Mutating a nanobody against a Sphingobacterium XRE family regulator

The starting design is a 112-residue nanobody that sits across two helical patches of its target, a DNA-binding XRE family transcriptional regulator from Sphingobacterium. The effects described here are calculated, not measured: they come from predicted structures, assessed where the two proteins meet.

Target sequence: MKIGNTIKGLRKSQGLNQSELSEKAGITQTALSQIEGNKKFPSQNTLEAISAALGVTNAAIYIMSATVDDVPAENRETFKKVYPSLKNMLEELFIS

Starting nanobody: EVQLVESGGGLVQAGGSLRLSCVASGITVSTARMAWYRQPPGNERDWVATIHRSNIRYADSVKGRFTVSRDNAKNTLYLQMNSLEPEDTATYYCWDVSNDIWGQGTLVTVSS

Predicted structure:
């Protein structure tokens, strides 16, 4: 699971740079950079602040962050084939 | 497998118009969070617009001149660019935000 990729994608889709998002979330740009690079997992409070600044929930971040490594080996080829469209459907349910 | 293919770039005079297309496969454009980005020569990629469901957002630099639309039957995203300026010269990319898939890009050159 790579929540940093999801946070970065949502930030960029809103046209925000790291300085703008970190300011909205009340964290340092260095902390945001480490989180987006998957070098540091945020605390619950930090994730809530980032999610709120992006206009989403923690649940939305988690649901969107699944990778092939999160899936049993026998299901990984199916995951690669199906998940991109499924992910877009889940996004529709959890992000307005 | 998700694939995005941009087309419609070319050379155009300042004040002119172009329409870019992004044909998608492996996802449904009508529900996906899709974006347009551009990369001016020698510069970083800049956000142009994002569309998700009925919500469309534009960069201030293109607002009022550029319009995003979709053709769901063709699974295609469009970028209509009007009143083009030399500063709009860039390679334009469509992007599936959630899956982090980029197209190959299409070059737009605006001459004065």
């Amino acid at each position: 699971m790579k929540i940093g990729n999801t946070i970065k994608g949502l930030r960029k889709s809103q046209g925000l740079n790291q300085s703008e998002l970190s300011e909205k979330a009340g964290i340092t740009q260095t902390a945001l950079s480490q989180i987006e690079g998957n070098k540091k997992f945020p605390s619950q409070n930090t994730l809530e602040a980032i999610s709120a600044a992006l206009g989403v929930t923690n649940a939305a971040i988690y649901i969107m962050s699944a990778t092939v490594d999160d899936v049993p080996a026998e299901n990984r080829e199916t995951f690669k084939k199906v998940y991109p469209s499924l992910k877009n459907m889940l996004e529709e349910l959890f992000i307005s | 497998e998700v694939q995005l293919v941009e087309s419609g770039g070319g050379l155009v005079q300042a004040g002119g118009s172009l329409r870019l297309s992004c044909v998608a496969s492996g996802i449904t454009v009508s529900t996906a969070r899709m974006a347009w980005y551009r990369q001016p020569p020698g510069n970083e990629r800049d956000w142009v617009a994002t569309i998700h469901r009925s919500n469309i957002r534009y960069a201030d630099s293109v607002k009022g001149r550029f319009t995003v639309s979709r053709d769901n039957a063709k699974n295609t995203l469009y970028l209509q660019m009007n009143s083009l300026e030399p500063e709009d010269t860039a390679t334009y990319y469509c992007w599936d935000v959630s899956n982090d898939i980029w197209g190959q890009g299409t070059l737009v050159t605006v001459s004065s």

Residues are numbered sequentially along each chain, not by an antibody scheme. One patch surrounds the target's Gly9, Lys12 and Ser13, and is covered by the nanobody's Tyr37 and Trp47 in the framework, Thr50 in CDR2, and Trp95 and Val97 in CDR3. The other runs from the target's Pro84 to Glu92, and meets residues from all three CDR loops. The starting design serves as the current lead until a variant surpasses it.

The first variant changes asparagine 99 to tyrosine, in CDR3, and is predicted to impair binding severely. The asparagine rests against the target's Pro84 and hydrogen bonds to its backbone. With tyrosine the model cannot place the nanobody reliably, perhaps because a long aromatic side chain cannot make such a close-range bond.

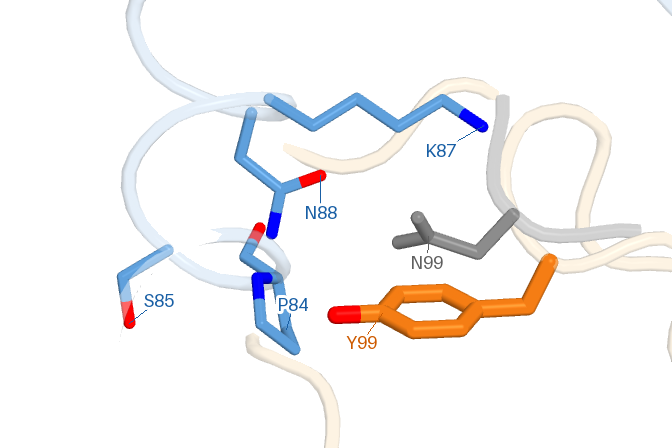
Asparagine 99 to tyrosine near the target's Pro84, Lys87 and Asn88, with the old side chain gray, the new one orange and target residues blue. These views use one predicted model apiece and draw its polar contacts as dashes; some don't hold up in repeat predictions, and the text doesn't count them.

Mutating histidine 52 to arginine, in CDR2, leaves the score essentially unchanged. The histidine only grazes the target's C-terminal end, whereas arginine lies against Glu92 and hydrogen bonds to the backbone of Glu92, Ile95 and Ser96. Meanwhile the nanobody's Thr31 loses its contact with Glu92. Added hydrogen bonds need not bring a net gain, and the histidine stays.

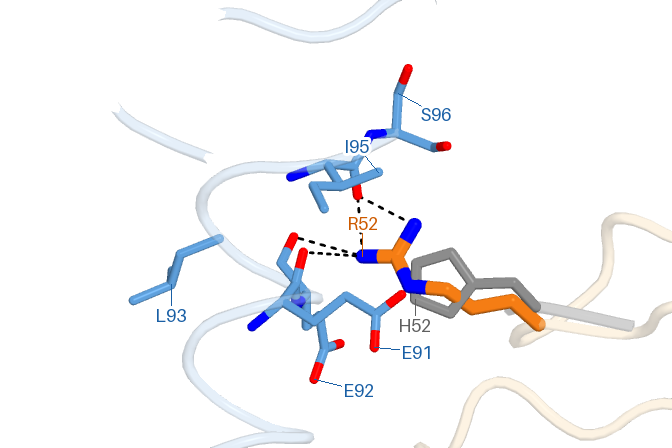
Histidine 52 to arginine, with the target's Glu92, Ile95 and Ser96.

With arginine 33 changed to glutamine, in CDR1, the nanobody is less likely to bind, by the model. The arginine forms a salt bridge with the target's Glu91. Glutamine is shorter and uncharged, and either difference might explain why no dependable binding position emerges.

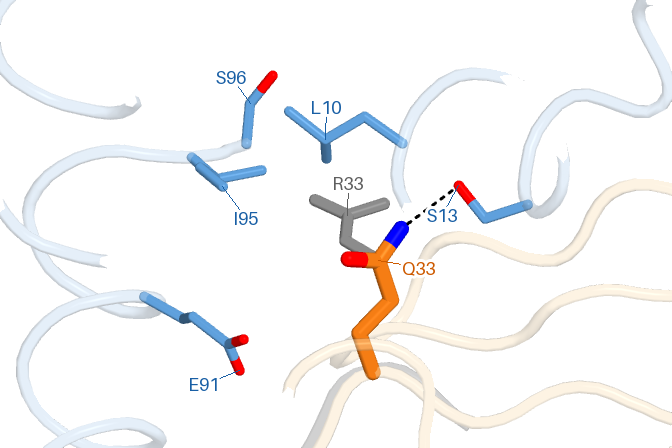
Arginine 33 to glutamine, with the target's Ser13 and Glu91.

Next door, alanine 32 to tyrosine is inferior by the score. The alanine hardly reaches the target's Asn88, and tyrosine does settle against it. However, the nanobody's Val2, Gly26 and Thr31 lose their respective contacts with Pro84, Ser85 and Glu92. The ring probably makes room for itself at its neighbours' expense.

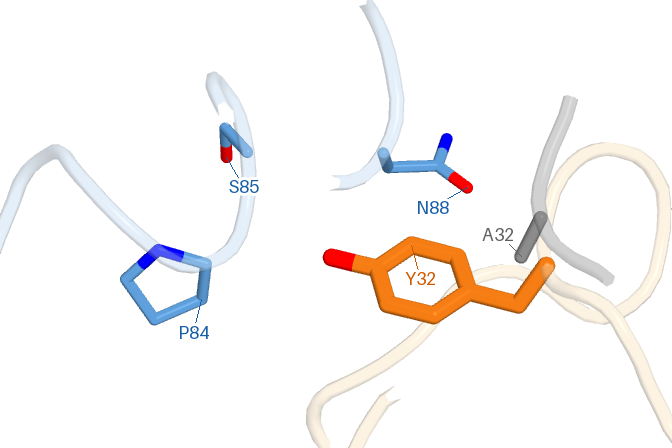
Alanine 32 to tyrosine, with the target's Pro84, Ser85 and Asn88.

Asparagine 99 to valine gives a variant that is far less likely to bind, by the model. Valine is close to asparagine in size, yet the predicted complex becomes unreliable, as it does with tyrosine. Bulk alone is therefore an unlikely explanation. Both replacements lack the amide, which suggests that the hydrogen bond to the target's Pro84 backbone matters.

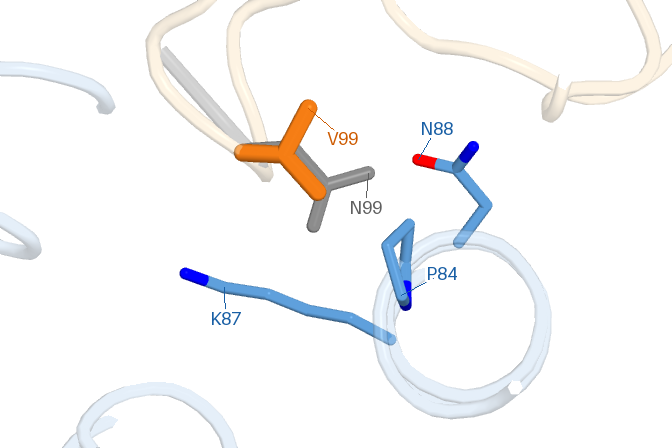
Asparagine 99 to valine, with the target's Pro84, Lys87 and Asn88.

Serine 98 to arginine, also in CDR3, is predicted to impair binding greatly. The serine nestles against the target's Lys87, bonds to it through the backbone, and also hydrogen bonds to Glu91. Arginine could in principle pair with that glutamate, but the model finds no trustworthy arrangement. The site may be too tight, or too close to the positive lysine.

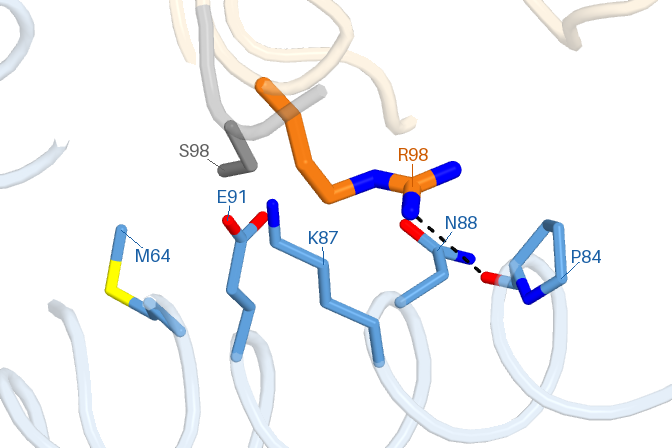
Serine 98 to arginine, with the target's Met64, Lys87 and Glu91.

Changing threonine 50 to leucine makes the design much inferior by the score. This CDR2 threonine touches the target's Ser13 and hydrogen bonds to its backbone. Leucine is larger and has no hydroxyl, and either change could account for the uncertain placement that results.

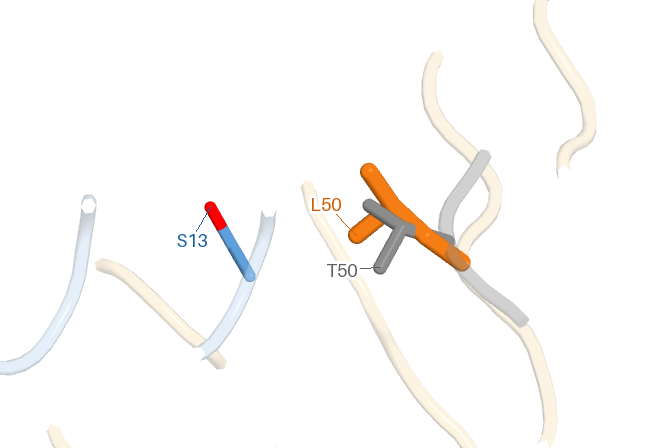
Threonine 50 to leucine, with the target's Ser13.

Tryptophan 95 to leucine is predicted to impair binding sharply. The broad ring of this CDR3 residue lies across the target's Gly9, Lys12 and Ser13. Glycine has no side chain, so it leaves a flat stretch of helix well suited to a ring. Leucine presumably covers too little of it, and the complex is no longer well defined.

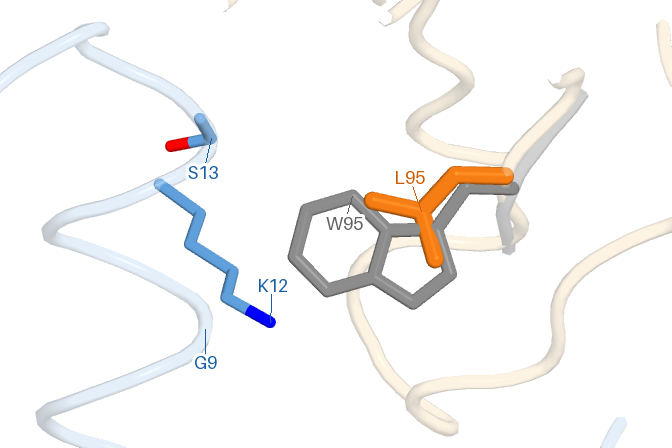
Tryptophan 95 to leucine, with the target's Gly9, Lys12 and Ser13.

Tryptophan 95 to isoleucine is far inferior by the score. Moving the branch point of the side chain does not restore a credible complex. Together, these two variants suggest that the patch needs the size or flatness of tryptophan as well as its hydrophobicity.

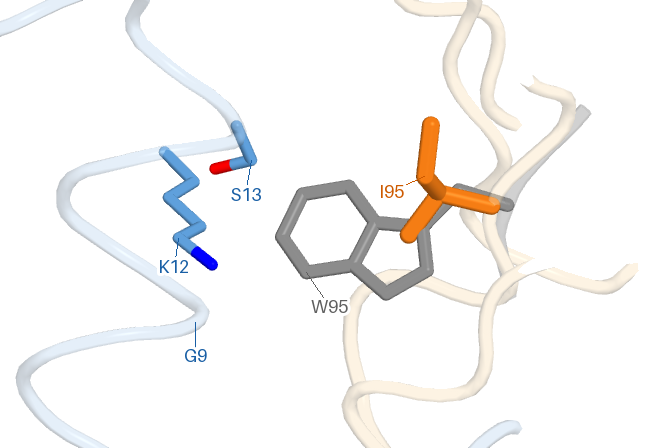
Tryptophan 95 to isoleucine, with the target's Gly9, Lys12 and Ser13.

Serine 98 to alanine is predicted to improve binding. Alanine keeps both the close fit and the backbone hydrogen bond with the target's Lys87, giving up only the bond to Glu91. A hydroxyl must shed water to enter an interface, and this one may not repay that cost. Set beside the arginine result, this points to a site for a small side chain. The Ala98 variant becomes the current lead.

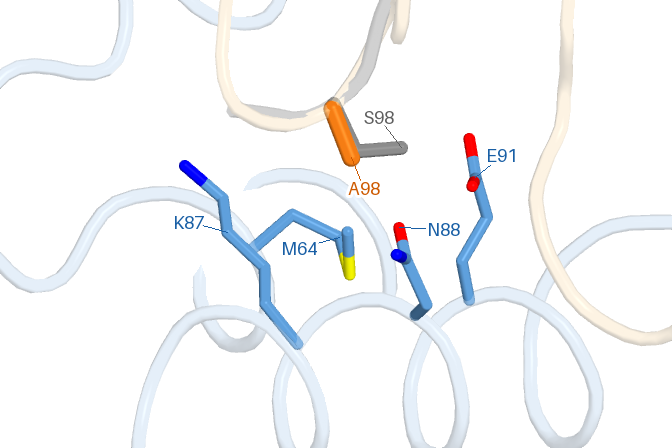
Serine 98 to alanine, with the target's Lys87 and Glu91.

On this background, arginine 53 to isoleucine, in CDR2, is predicted to make little difference to binding. The arginine lies along the target's Glu92 and hydrogen bonds to its backbone. Isoleucine loses the bond but keeps the contact, so in this design a positive charge here seems dispensable. The current lead retains arginine.

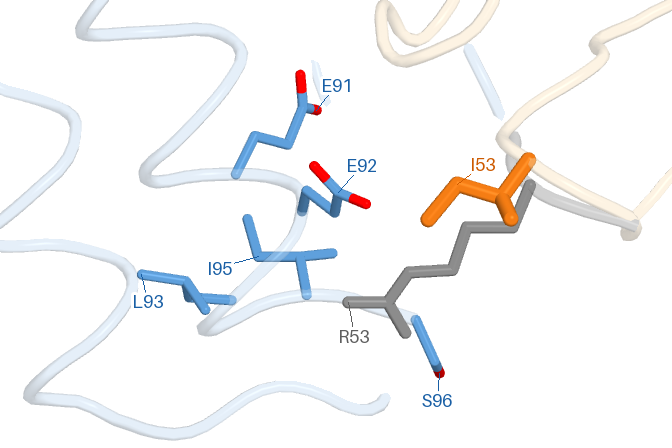
Arginine 53 to isoleucine, with the target's Glu92 and its neighbours.

Threonine 50 to asparagine leaves the nanobody much less likely to bind, by the model. Asparagine can donate a hydrogen bond, as threonine does to the target's Ser13 backbone, yet the prediction does not settle on a convincing complex. Since both polar and nonpolar replacements fare badly, threonine's compact shape and the exact position of its hydroxyl probably count.

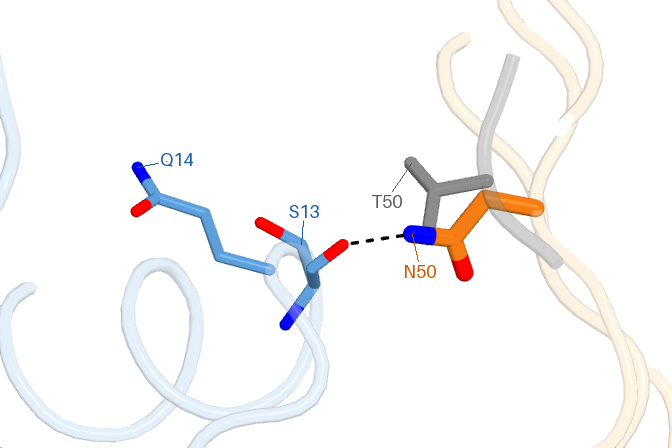
Threonine 50 to asparagine, with the target's Ser13 and Gln14.

Valine 97 to threonine, in CDR3, is predicted to impair binding. Valine touches the target's Gly9 and Ser13, while threonine, similar in shape but polar, keeps only Ser13. The nanobody's Trp47 loses its bond to the Ser13 backbone, and Arg33 trades its links to the target's Glu91 and Ser96 for one to Ser13. This spot appears to prefer a nonpolar surface.

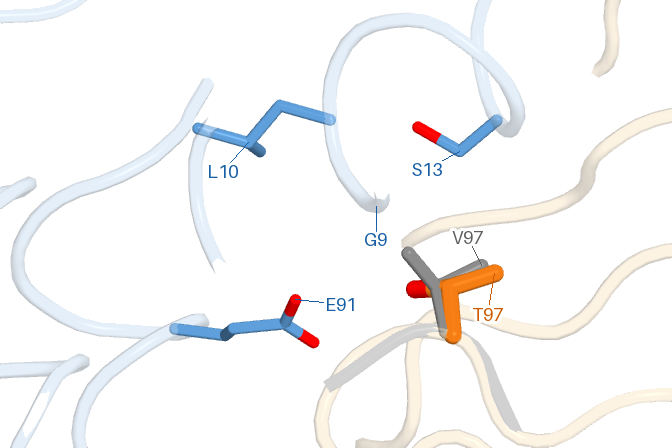
Valine 97 to threonine, with the target's Gly9, Ser13 and Glu91.

Histidine 52 to glutamine is superior by the score. In the current lead, the histidine contacts the target's Glu91 and hydrogen bonds to the Ser96 backbone. Glutamine bonds to the backbone of the target's Ile95 instead, and a flexible, neutral amide may suit this loop better than histidine or arginine. The nanobody's Arg33 again gives up its Glu91 salt bridge and Ser96 bond in favor of Ser13, so that shift is not necessarily harmful. Gln52 joins Ala98 in the current lead.

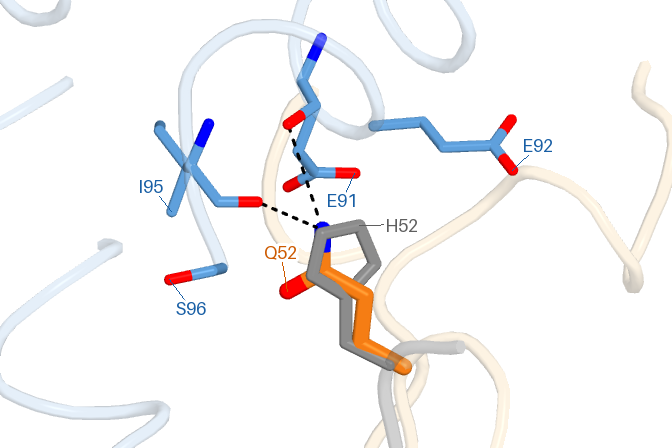
Histidine 52 to glutamine, with the target's Glu91, Ile95 and Ser96.

Changing alanine 98 back to serine is predicted to impair binding heavily. The hydroxyl regains its bond to the target's Glu91, and the nanobody's Trp47 gains a contact with Ser13. But Arg33 loses its hydrogen bonds to Ser13 and Glu91, and Gln52 loses its bond to the target's Ile95. The serine may disturb the network around Glu91, and alanine is now preferred in both backgrounds.

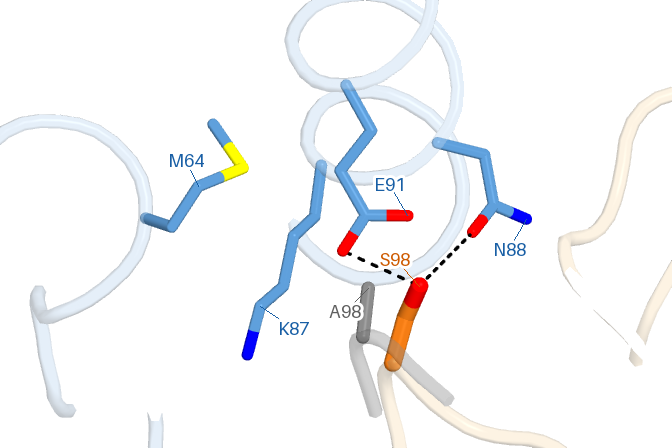
Alanine 98 to serine, with the target's Lys87 and Glu91.

Glycine 26 to arginine, in CDR1, is about level with the current lead by the score. This position hydrogen bonds to the target's Ser85 through its own backbone, which arginine does equally well. The new side chain adds no contact, and glycine is kept.

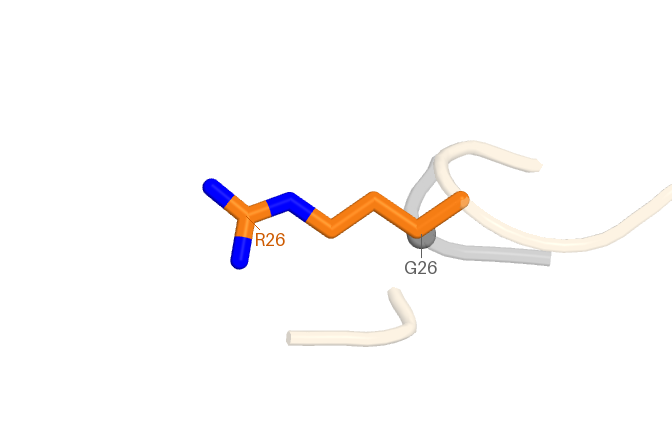
Glycine 26 to arginine, with no target residue close enough to be drawn.

With threonine 31 changed to histidine, also in CDR1, the nanobody is more likely to bind, by the model. In the current lead, the threonine merely brushes the target's Asn88 and Glu92. Histidine reaches farther, resting against Glu92 and hydrogen bonding to it, apparently without costing other contacts. His31 is carried forward with Gln52 and Ala98.

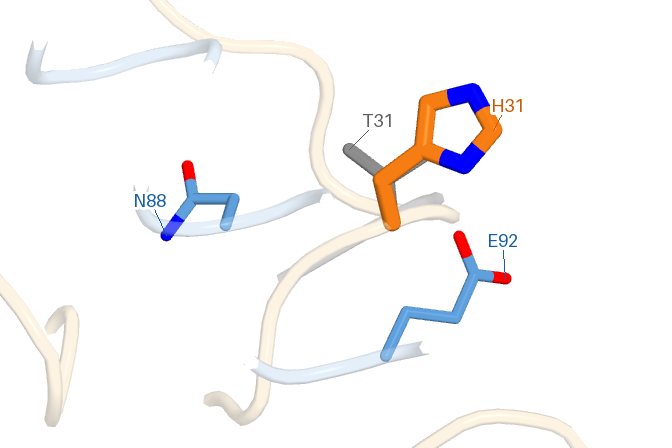
Threonine 31 to histidine, with the target's Asn88 and Glu92.

Arginine 53 to tyrosine is markedly inferior by the score. The arginine now lies against the target's Glu92 and forms a salt bridge with it, while tyrosine scarcely meets that residue. Isoleucine was tolerated earlier and preserved the contact, so losing the close fit may matter more than losing the charge. The backgrounds differ, though, which limits the comparison.

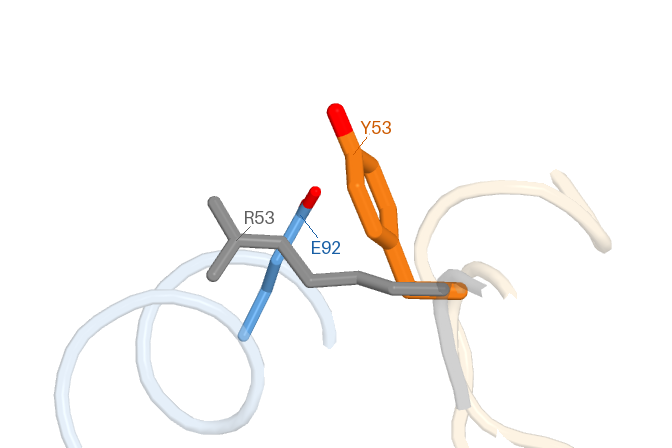
Arginine 53 to tyrosine, with the target's Glu92.

Valine 97 to isoleucine is predicted to impair binding substantially. Isoleucine still touches the target's Gly9 and Ser13, but contacts shift elsewhere. The nanobody's Thr50 loses its fit against Ser13, Arg33 loses its backbone bond to Glu91, and His31 moves from Glu92 toward Met89, while Asn99 gains a bond to Asn88. One extra carbon in a snug site may be enough to nudge the whole nanobody.

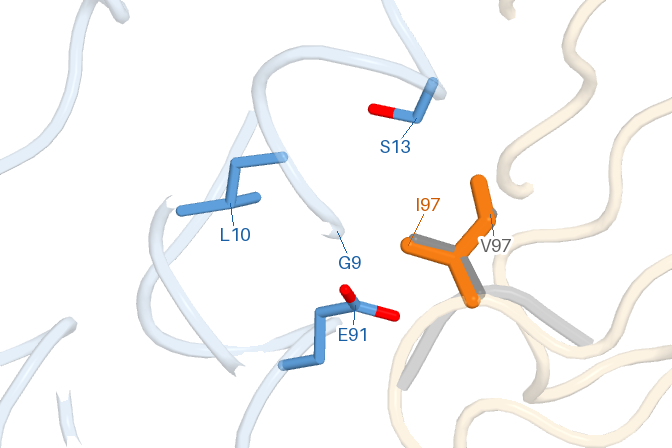
Valine 97 to isoleucine, with the target's Gly9, Ser13 and Glu91.

The best design overall carries three mutations: threonine 31 to histidine, histidine 52 to glutamine and serine 98 to alanine. It is far superior to the starting design by the score, and its interface is predicted with confidence.

Final nanobody: EVQLVESGGGLVQAGGSLRLSCVASGITVSHARMAWYRQPPGNERDWVATIQRSNIRYADSVKGRFTVSRDNAKNTLYLQMNSLEPEDTATYYCWDVANDIWGQGTLVTVSS

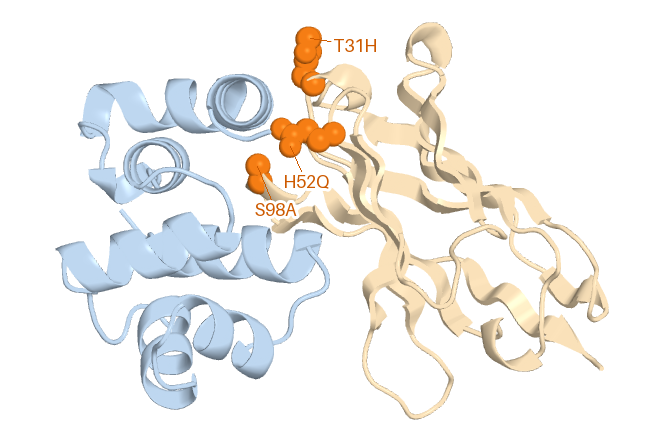
The final complex, with the target pale blue, the nanobody pale orange and the side chains that differ from the start as orange spheres.

Against the target's Gly9, Lys12 and Ser13, the predictions favor a closely fitted set of binder residues: a broad tryptophan at 95, a compact nonpolar valine at 97 and a threonine hydroxyl at 50. Framework Tyr37 and Trp47 also bond to the target backbone here, though neither was varied. Along the target's Pro84 and Lys87, the model prefers an asparagine amide at binder position 99 and a small alanine at 98.

Around the target's acidic Glu91 and Glu92 and its C-terminal loop, the predictions favor well-placed hydrogen bond donors: histidine at binder position 31, arginine at 33 and glutamine at 52. Position 53 does best with a side chain that stays against Glu92, such as arginine. They argue against smaller aliphatic residues at 95, extra bulk at 32, 50, 97 or 98, a hydroxyl at 97 or 98, and tyrosine at 53. Adding arginine at 26, 52 or 98 brings no predicted benefit, and a new contact tends to help only when the surrounding fit survives.